# Designing a minibinder against the acetyl-CoA carboxylase biotin carboxyl carrier protein

The target is the biotin carboxyl carrier protein of acetyl-CoA carboxylase, from the Terrabacteria group.

Target sequence: VCPPAASQEDAPTAPAAVSGTWVKAPLVGTYYAAPSPESEPFVTVGKRVKKGDVLMIIESMKLMNEVLCEQEGTVAEILVQNGDAVEFDQPILRIE

Starting binder sequence: SLEARRERKKEEVEQNIAYNLKQGKVKNVKKILRFFKKVYPDDKEAFRKALEDIIEFLEREGLAEEYPEAVEAIREEIEELEQ

This is the structural model for those sequences.
Amino acid sequence: VCPPAASQEDAPTAPAAVSGTWVKAPLVGTYYAAPSPESEPFVTVGKRVKKGDVLMIIESMKLMNEVLCEQEGTVAEILVQNGDAVEFDQPILRIE
Amino acid sequence: SLEARRERKKEEVEQNIAYNLKQGKVKNVKKILRFFKKVYPDDKEAFRKALEDIIEFLEREGLAEEYPEAVEAIREEIEELEQ
Repeated sequence: VCPPAASQEDAPTAPAAVSGTWVKAPLVGTYYAAPSPESEPFVTVGKRVKKGDVLMIIESMKLMNEVLCEQEGTVAEILVQNGDAVEFDQPILRIE
Repeated sequence: SLEARRERKKEEVEQNIAYNLKQGKVKNVKKILRFFKKVYPDDKEAFRKALEDIIEFLEREGLAEEYPEAVEAIREEIEELEQ
């Protein structure tokens, strides 16, 4: 027997834990998805990530600033493309 | 305008310093300051004022207390301007 109060028909998924977290740009700069233009991207939509994995690089002031994953999960969407300018606190990708 | 460009660049420098300090990369502060100096190629007074503004930013954010080395690096740049 499925009690109706335990499951919403729109969302039969897991209990009400946080369903996603936005990773936002920590500084103004240029977004890079990979460590070099010849390399595979750090992450793509659907990839599982763990705490400490590099998610992206934001280049600013001649410094390549690695942004690390703070919460494990699966990358649900990425809002920017390689070479895009980003602003402080701009949402870049979502982990669920 | 020139003043608007300098202000925007100063804000970028502030954000860069704060992020690198929180990552434990205090040495990068000097690299950031070297880049920032290029915004003021012949205006020593404006650069000194901008450096003082950055110190005030770090104090407001509580970073000056946590990372006094960053403030010292900025003050060294100001001292060098006097020579």

Everything below, complexes and outcomes alike, is computed rather than measured: the rankings come from how a model scores each predicted interface, and no binding has been tested.

## Trial 1: V13->D

V13 sits on the binder's first helix, and the mutation V13->D swaps a greasy side chain for a charged one. It is predicted to be damaging. The model settles on no reliable placement for the starting binder or for this variant, so there are no trustworthy contacts to compare. One plausible reason is that a negative charge is costly where a nonpolar side chain had been. V13 stays.

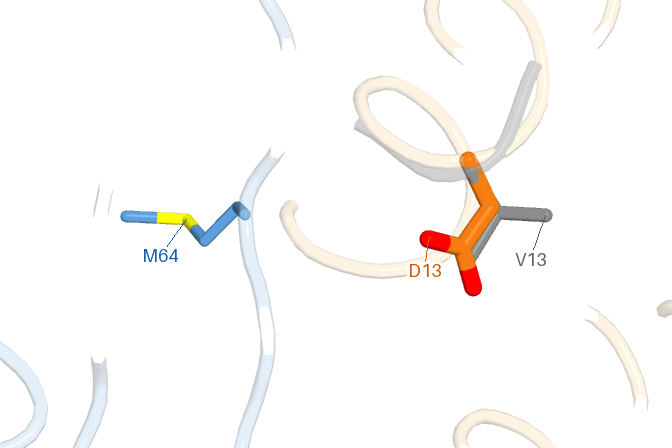
Close-up of V13->D, with the old side chain in gray, the new one in orange and the target's M64 in blue; the old binder is laid onto the new pose. Each close-up shows one of several predicted models, with close polar atoms joined by dashes; the text goes by what most predictions agree on, which may be fewer bonds.

## Trial 2: V13->A

The same helix 1 position now receives a smaller nonpolar residue, V13->A. The calculation sees essentially no change, so the mutation counts as tolerated. Neither version is placed reliably against the target. Alanine keeps the position nonpolar, which may be why trimming it costs nothing here. The running best is still the starting design, with V13.

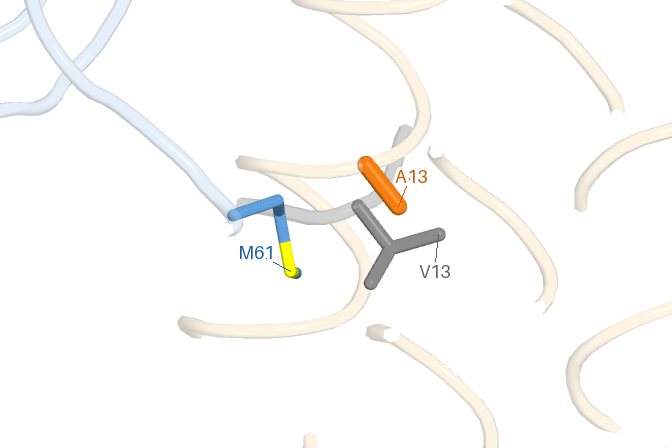
Close-up of V13->A with the target's M61.

## Trial 3: N16->A

N16, also on helix 1, loses its polar amide in N16->A. The predicted effect is neutral. With no dependable placement before or after, the model cannot say whether N16 was doing anything at the interface, and a flat result in this setting says little about what asparagine might do in a well-placed complex. N16 is kept.

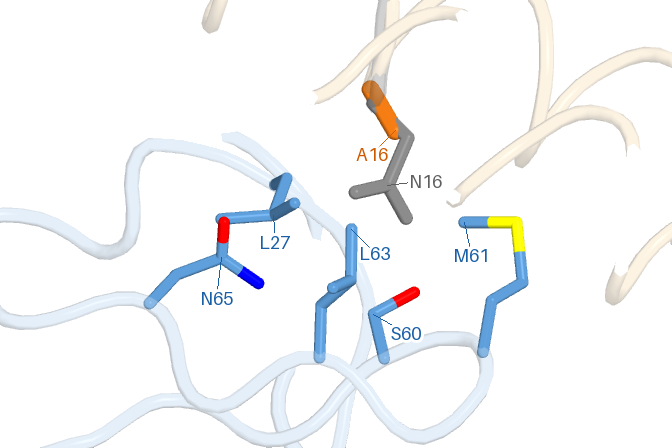
Close-up of N16->A with the target's L27, S60, M61, L63 and N65.

## Trial 4: Y19->S

Further along helix 1, Y19->S replaces a large aromatic side chain with a small polar one. The variant ranks worse than the running best. Its position on the target is as uncertain as its parent's, so no specific lost contact can be named. The likeliest general reason is the loss of aromatic surface, which serine cannot replace. Y19 remains in the design.

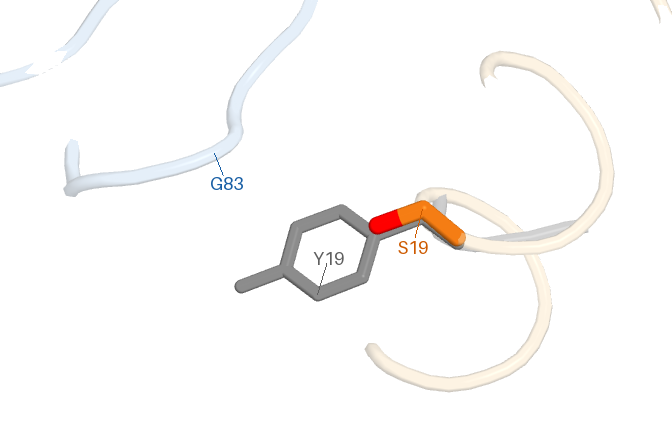
Close-up of Y19->S with the target's G83, the old binder laid onto the new pose.

## Trial 5: E12->K and K31->L

Two mutations come together: E12->K on helix 1 turns a negative charge positive, and K31->L on helix 2 replaces a positive charge with a nonpolar side chain. The pair is predicted to weaken binding. Neither residue has a reliable contact before or after, and the trial cannot say which change is responsible. Together they redistribute charge across both helices, which may matter. Both are dropped.

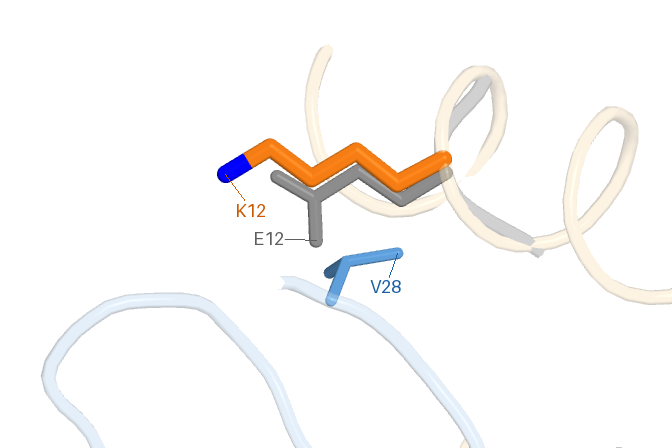
Close-up of E12->K with the target's V28, the old binder laid onto the new pose.

## Trial 6: Q15->D

Q15, on helix 1, is neutral and polar; Q15->D makes it shorter and negatively charged. The calculation disfavors the mutation. Again neither version has a trustworthy placement, so the contacts offer no explanation. The added charge is a reasonable suspect, though the shorter side chain could contribute as well. Q15 stays in the running best.

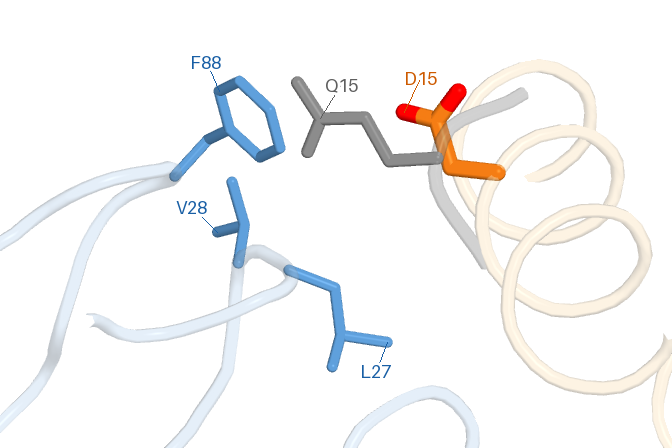
Close-up of Q15->D with the target's L27, V28 and F88.

## Trial 7: E12->Y and N20->D

Helix 1 takes both mutations here: E12->Y exchanges a charged side chain for an aromatic one, and N20->D turns a neutral amide into an acid. The predicted effect of the pair is negative. No confident contacts exist on either side of the comparison, and the two contributions cannot be separated. The trial does show that adding an aromatic ring at position 12 is not enough to rescue this combination. E12 and N20 are retained.

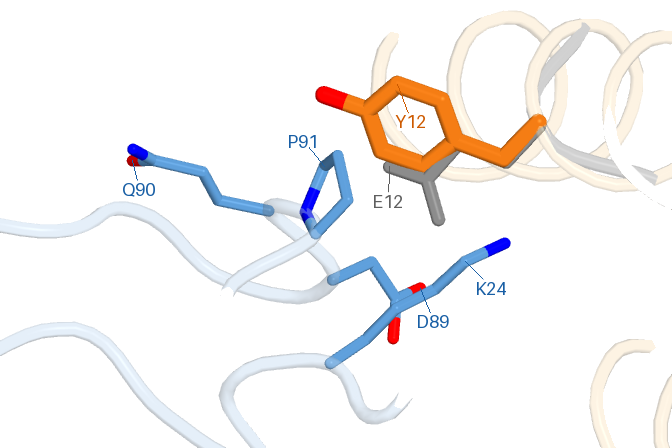
Close-up of E12->Y with the target's K24, D89, Q90 and P91, the old binder laid onto the new pose.

## Trial 8: V13->F

Position 13 is tried with a much larger nonpolar residue, V13->F. It ranks worse. The placement remains unresolved, but size is a sensible suspect: alanine was neutral here, while phenylalanine, equally nonpolar and far bulkier, is not. V13 is still in place.

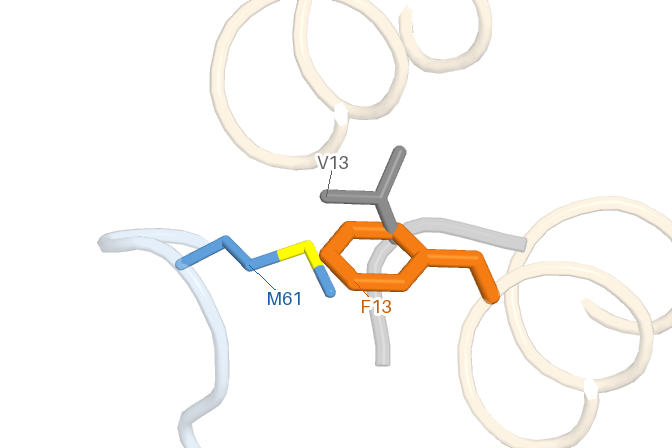
Close-up of V13->F with the target's M61.

## Trial 9: V13->A and Q15->L

This pair on helix 1 combines V13->A with Q15->L, which replaces a polar side chain with a nonpolar one. Together they are predicted to strengthen binding by a large margin. The binder now has a confident placement: L15 rests against the target's L27 and F88, while A13 makes only slight contact with M61. Leucine suits those two nonpolar neighbors better than glutamine would. Since V13->A alone was neutral, Q15->L probably matters most, but it was never tried alone and the two may work together. Both are carried forward, so the running best now has A13 and L15.

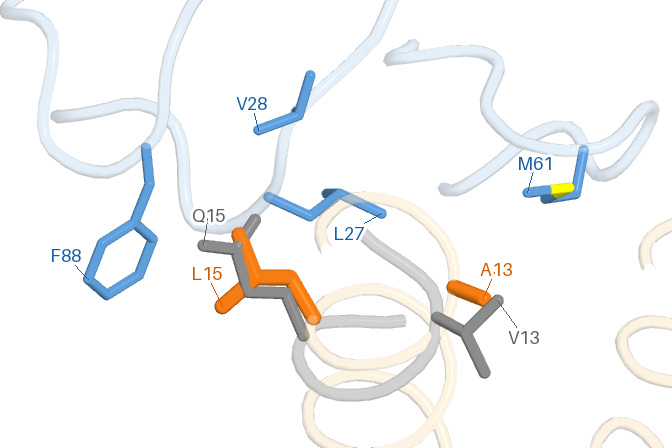
Close-up of Q15->L and V13->A with the target's L27, V28, M61 and F88.

## Trial 10: E12->R and F36->Y

From the new running best, E12->R reverses a charge on helix 1 and F36->Y adds a hydroxyl to an aromatic ring on helix 2. The pair is predicted to be severely damaging. Beforehand, E12 lies against the target's S60 and M61, hydrogen-bonding to S60 and to the backbone of M61, while F36 rests on M61. Afterward the confident placement is gone, and these contacts with it. Arginine cannot simply stand in for glutamate's negative charge, which may explain part of the loss, but F36->Y is not isolated. E12 and F36 stay.

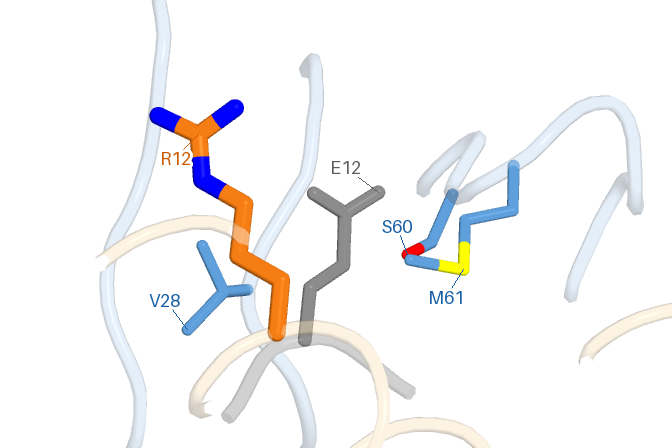
Close-up of E12->R with the target's V28, S60 and M61.

## Trial 11: K9->A

K9, near the start of helix 1, is cut back to a small nonpolar residue by K9->A. The calculation strongly disfavors it. K9 lies along the target's M61, whereas A9 makes only a slight contact there. The long lysine side chain offers more surface to M61 than alanine can, a likely contributor to the drop. K9 is kept.

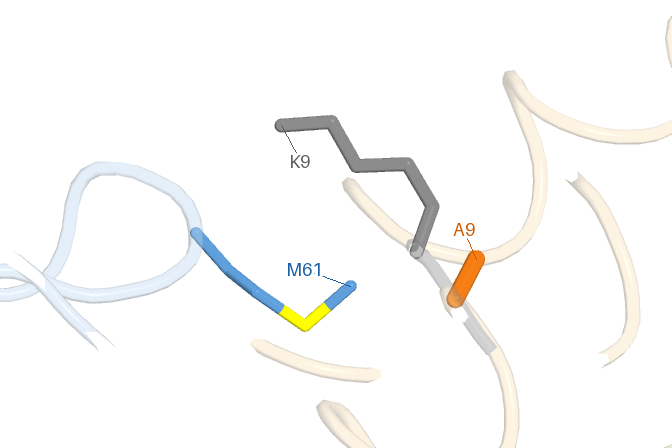
Close-up of K9->A with the target's M61.

## Trial 12: L15->N and N28->F

L15->N returns a polar amide to helix 1, and N28->F puts a large aromatic on helix 2. This combination ranks far worse than the running best. L15 had been set against the target's L27 and F88, and N28 against L63; the variant has no reliable placement. Asparagine is a poor match for the nonpolar pair beneath position 15, but the N28 change could also be harmful. Neither mutation is carried forward.

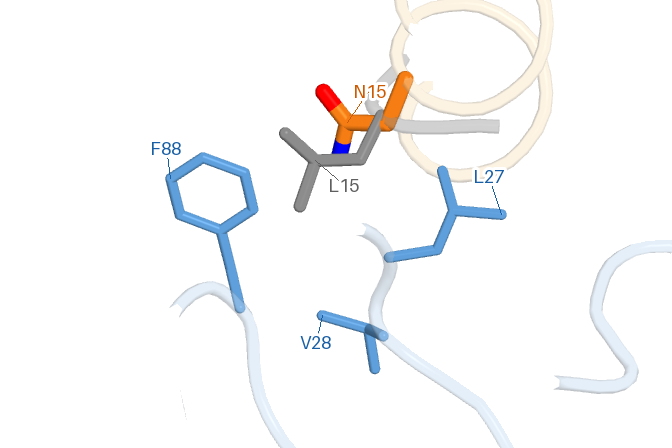
Close-up of L15->N with the target's L27, V28 and F88.

## Trial 13: L15->E

L15->E changes position 15 by itself, placing a negative charge on helix 1. It is predicted to be heavily damaging. The leucine's contacts with the target's L27 and F88 disappear along with the confident placement. With no second mutation to share the blame, this result points directly at position 15: a charged side chain appears badly suited to nonpolar neighbors. L15 stays.

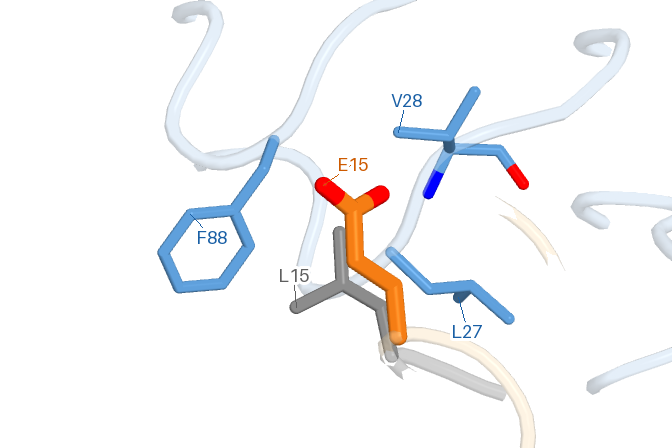
Close-up of L15->E with the target's L27, V28 and F88, the variant laid onto the earlier design's pose.

## Trial 14: F35->L

On helix 2, F35->L removes an aromatic ring but keeps the side chain nonpolar. The variant ranks worse. F35 lies against the target's M61 and K62; L35 touches M61, K62 and L63 only lightly. Elsewhere, E12 loses its hydrogen bond to the backbone of M61. Leucine's lack of a flat aromatic face may explain the weaker contact. F35 is retained.

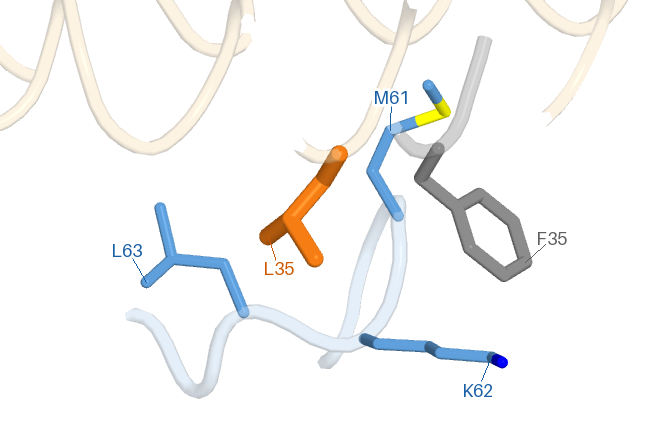
Close-up of F35->L with the target's M61, K62 and L63.

## Trial 15: F35->Y

The same position now keeps its ring and gains a hydroxyl through F35->Y. This mutation is predicted to be advantageous. Y35 holds the same contacts as F35, against the target's M61 and K62, and no new hydrogen bond appears. The contacts therefore do not account for the gain, though tyrosine's polar group may suit a position beside a charged lysine. Y35 joins A13 and L15 in the running best.

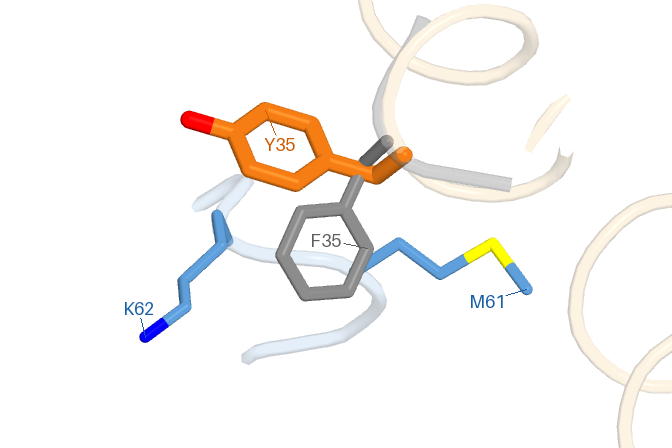
Close-up of F35->Y with the target's M61 and K62.

## Trial 16: K9->A

K9->A is tried again, now with Y35 present. The predicted effect is strongly negative once more. This time K9 touches the target's M61 only slightly, and A9 does much the same, so lost contact cannot explain the result. Removing the positive charge may matter, but the contacts do not show how. K9 remains.

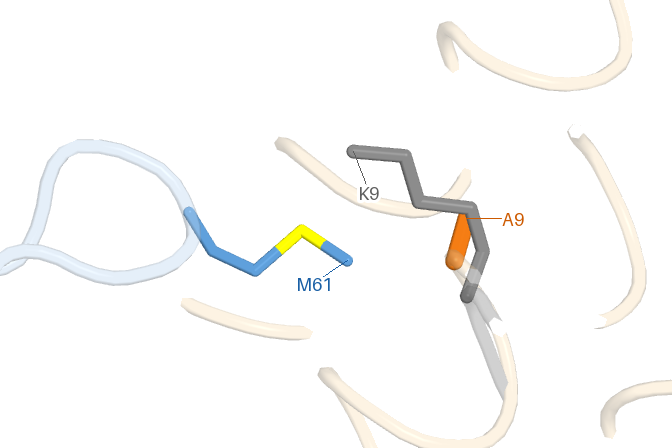
Close-up of K9->A with the target's M61.

## Trial 17: V39->E

V39, toward the end of helix 2, goes from nonpolar to negatively charged in V39->E. The calculation favors it. Neither V39 nor E39 holds a steady contact with the target, so the gain is not explained by the interface. A charged side chain is generally more at ease than valine when exposed to water, which may help the binder itself. E39 is carried forward alongside A13, L15 and Y35.

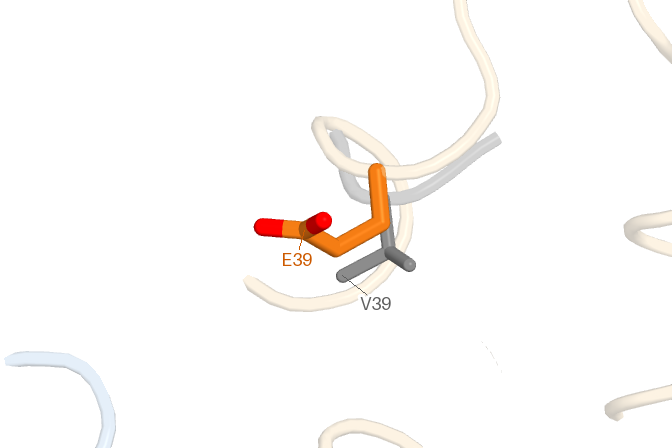
Close-up of V39->E, with no target residue near enough to be drawn.

## Trial 18: Y35->E and E39->V

Two helix 2 mutations arrive together: Y35->E trades an aromatic for a negative charge, and E39->V restores the earlier valine. The pair is tolerated, ranking level with the running best. E35 still lies against the target's M61 and K62, and position 39 remains without a steady contact. Glutamate's charge may suit K62, compensating for the lost ring, but the paired design leaves this unproven. Y35 and E39 are kept.

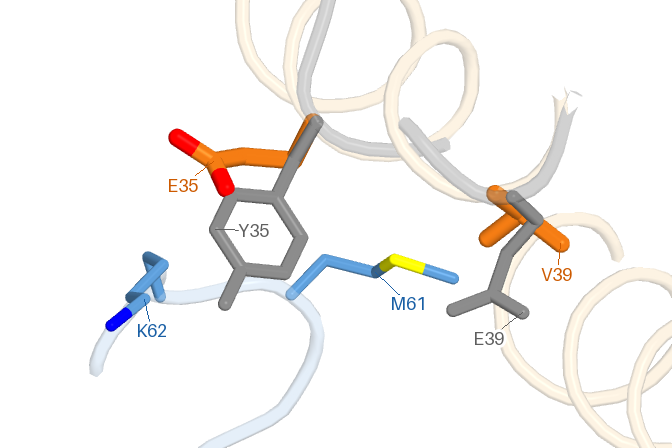
Close-up of Y35->E and E39->V with the target's M61 and K62.

## Trial 19: K31->V

K31->V, on helix 2, replaces a long, positively charged side chain with a short nonpolar one. It is predicted to weaken binding greatly. K31 makes only a light contact with the target's L63, yet the variant loses its confident placement altogether. So small a contact does not obviously explain so large a drop; the lost charge may contribute. K31 stays.

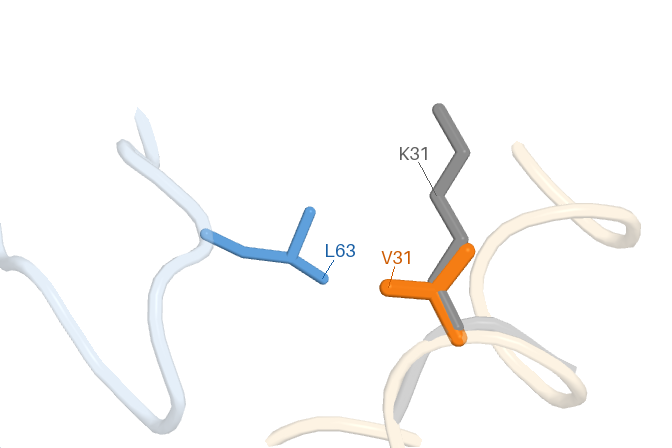
Close-up of K31->V with the target's L63, the variant laid onto the earlier design's pose.

## The best design

The best design overall is the one reached in trial 17. It carries V13->A, Q15->L, F35->Y and V39->E, and ranks far better than the starting binder, with a confident predicted interface.

Final binder sequence: SLEARRERKKEEAELNIAYNLKQGKVKNVKKILRYFKKEYPDDKEAFRKALEDIIEFLEREGLAEEYPEAVEAIREEIEELEQ

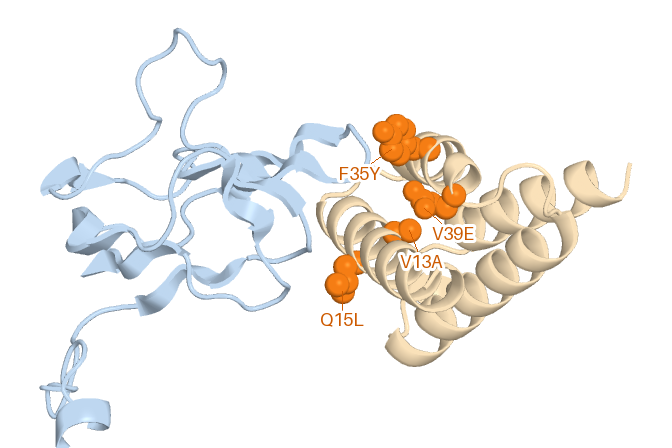
The whole final complex, with the target in pale blue, the binder in pale orange and the side chains that differ from the start as orange spheres.

## What this target wants from a binder

The predictions favor a two-helix interface centered on the target's M61. On helix 1, position 15 is the clearest requirement: a nonpolar side chain, leucine here, against L27 and F88. Glutamate there is strongly disfavored by itself, and asparagine fails in combination with N28->F. Position 13, beside M61, favors something small and nonpolar; aspartate and phenylalanine both ranked worse in the starting design.

The polar contacts on helix 1 deserve care. In the final model E12 hydrogen-bonds to S60, N16 to S60 and N65, N20 to N65, and Y19 to the backbone of E66. Every replacement tried for E12 ranked worse, but always with a second mutation, so keeping its negative charge is a cautious recommendation. Y19->S was unfavorable, whereas N16->A was neutral only before the binder had a confident placement and was not retested. K9 is worth keeping: alanine was strongly disfavored twice, though contact with M61 does not fully explain why.

On helix 2, position 35 favors tyrosine over phenylalanine, and phenylalanine over leucine, against M61 and K62. Glutamate may also serve, but was tested only together with E39->V. F36 meets M61, while N28 and I32 meet L63; none of these three has been tested alone. Keep K31, since valine was strongly disfavored and leucine did poorly in a pair. At position 39, glutamate is preferred over valine, for reasons that lie outside the visible contacts.

Above all, the predictions warn against charge at position 15, bulk at position 13, and trimming a lysine merely because its contact looks minor.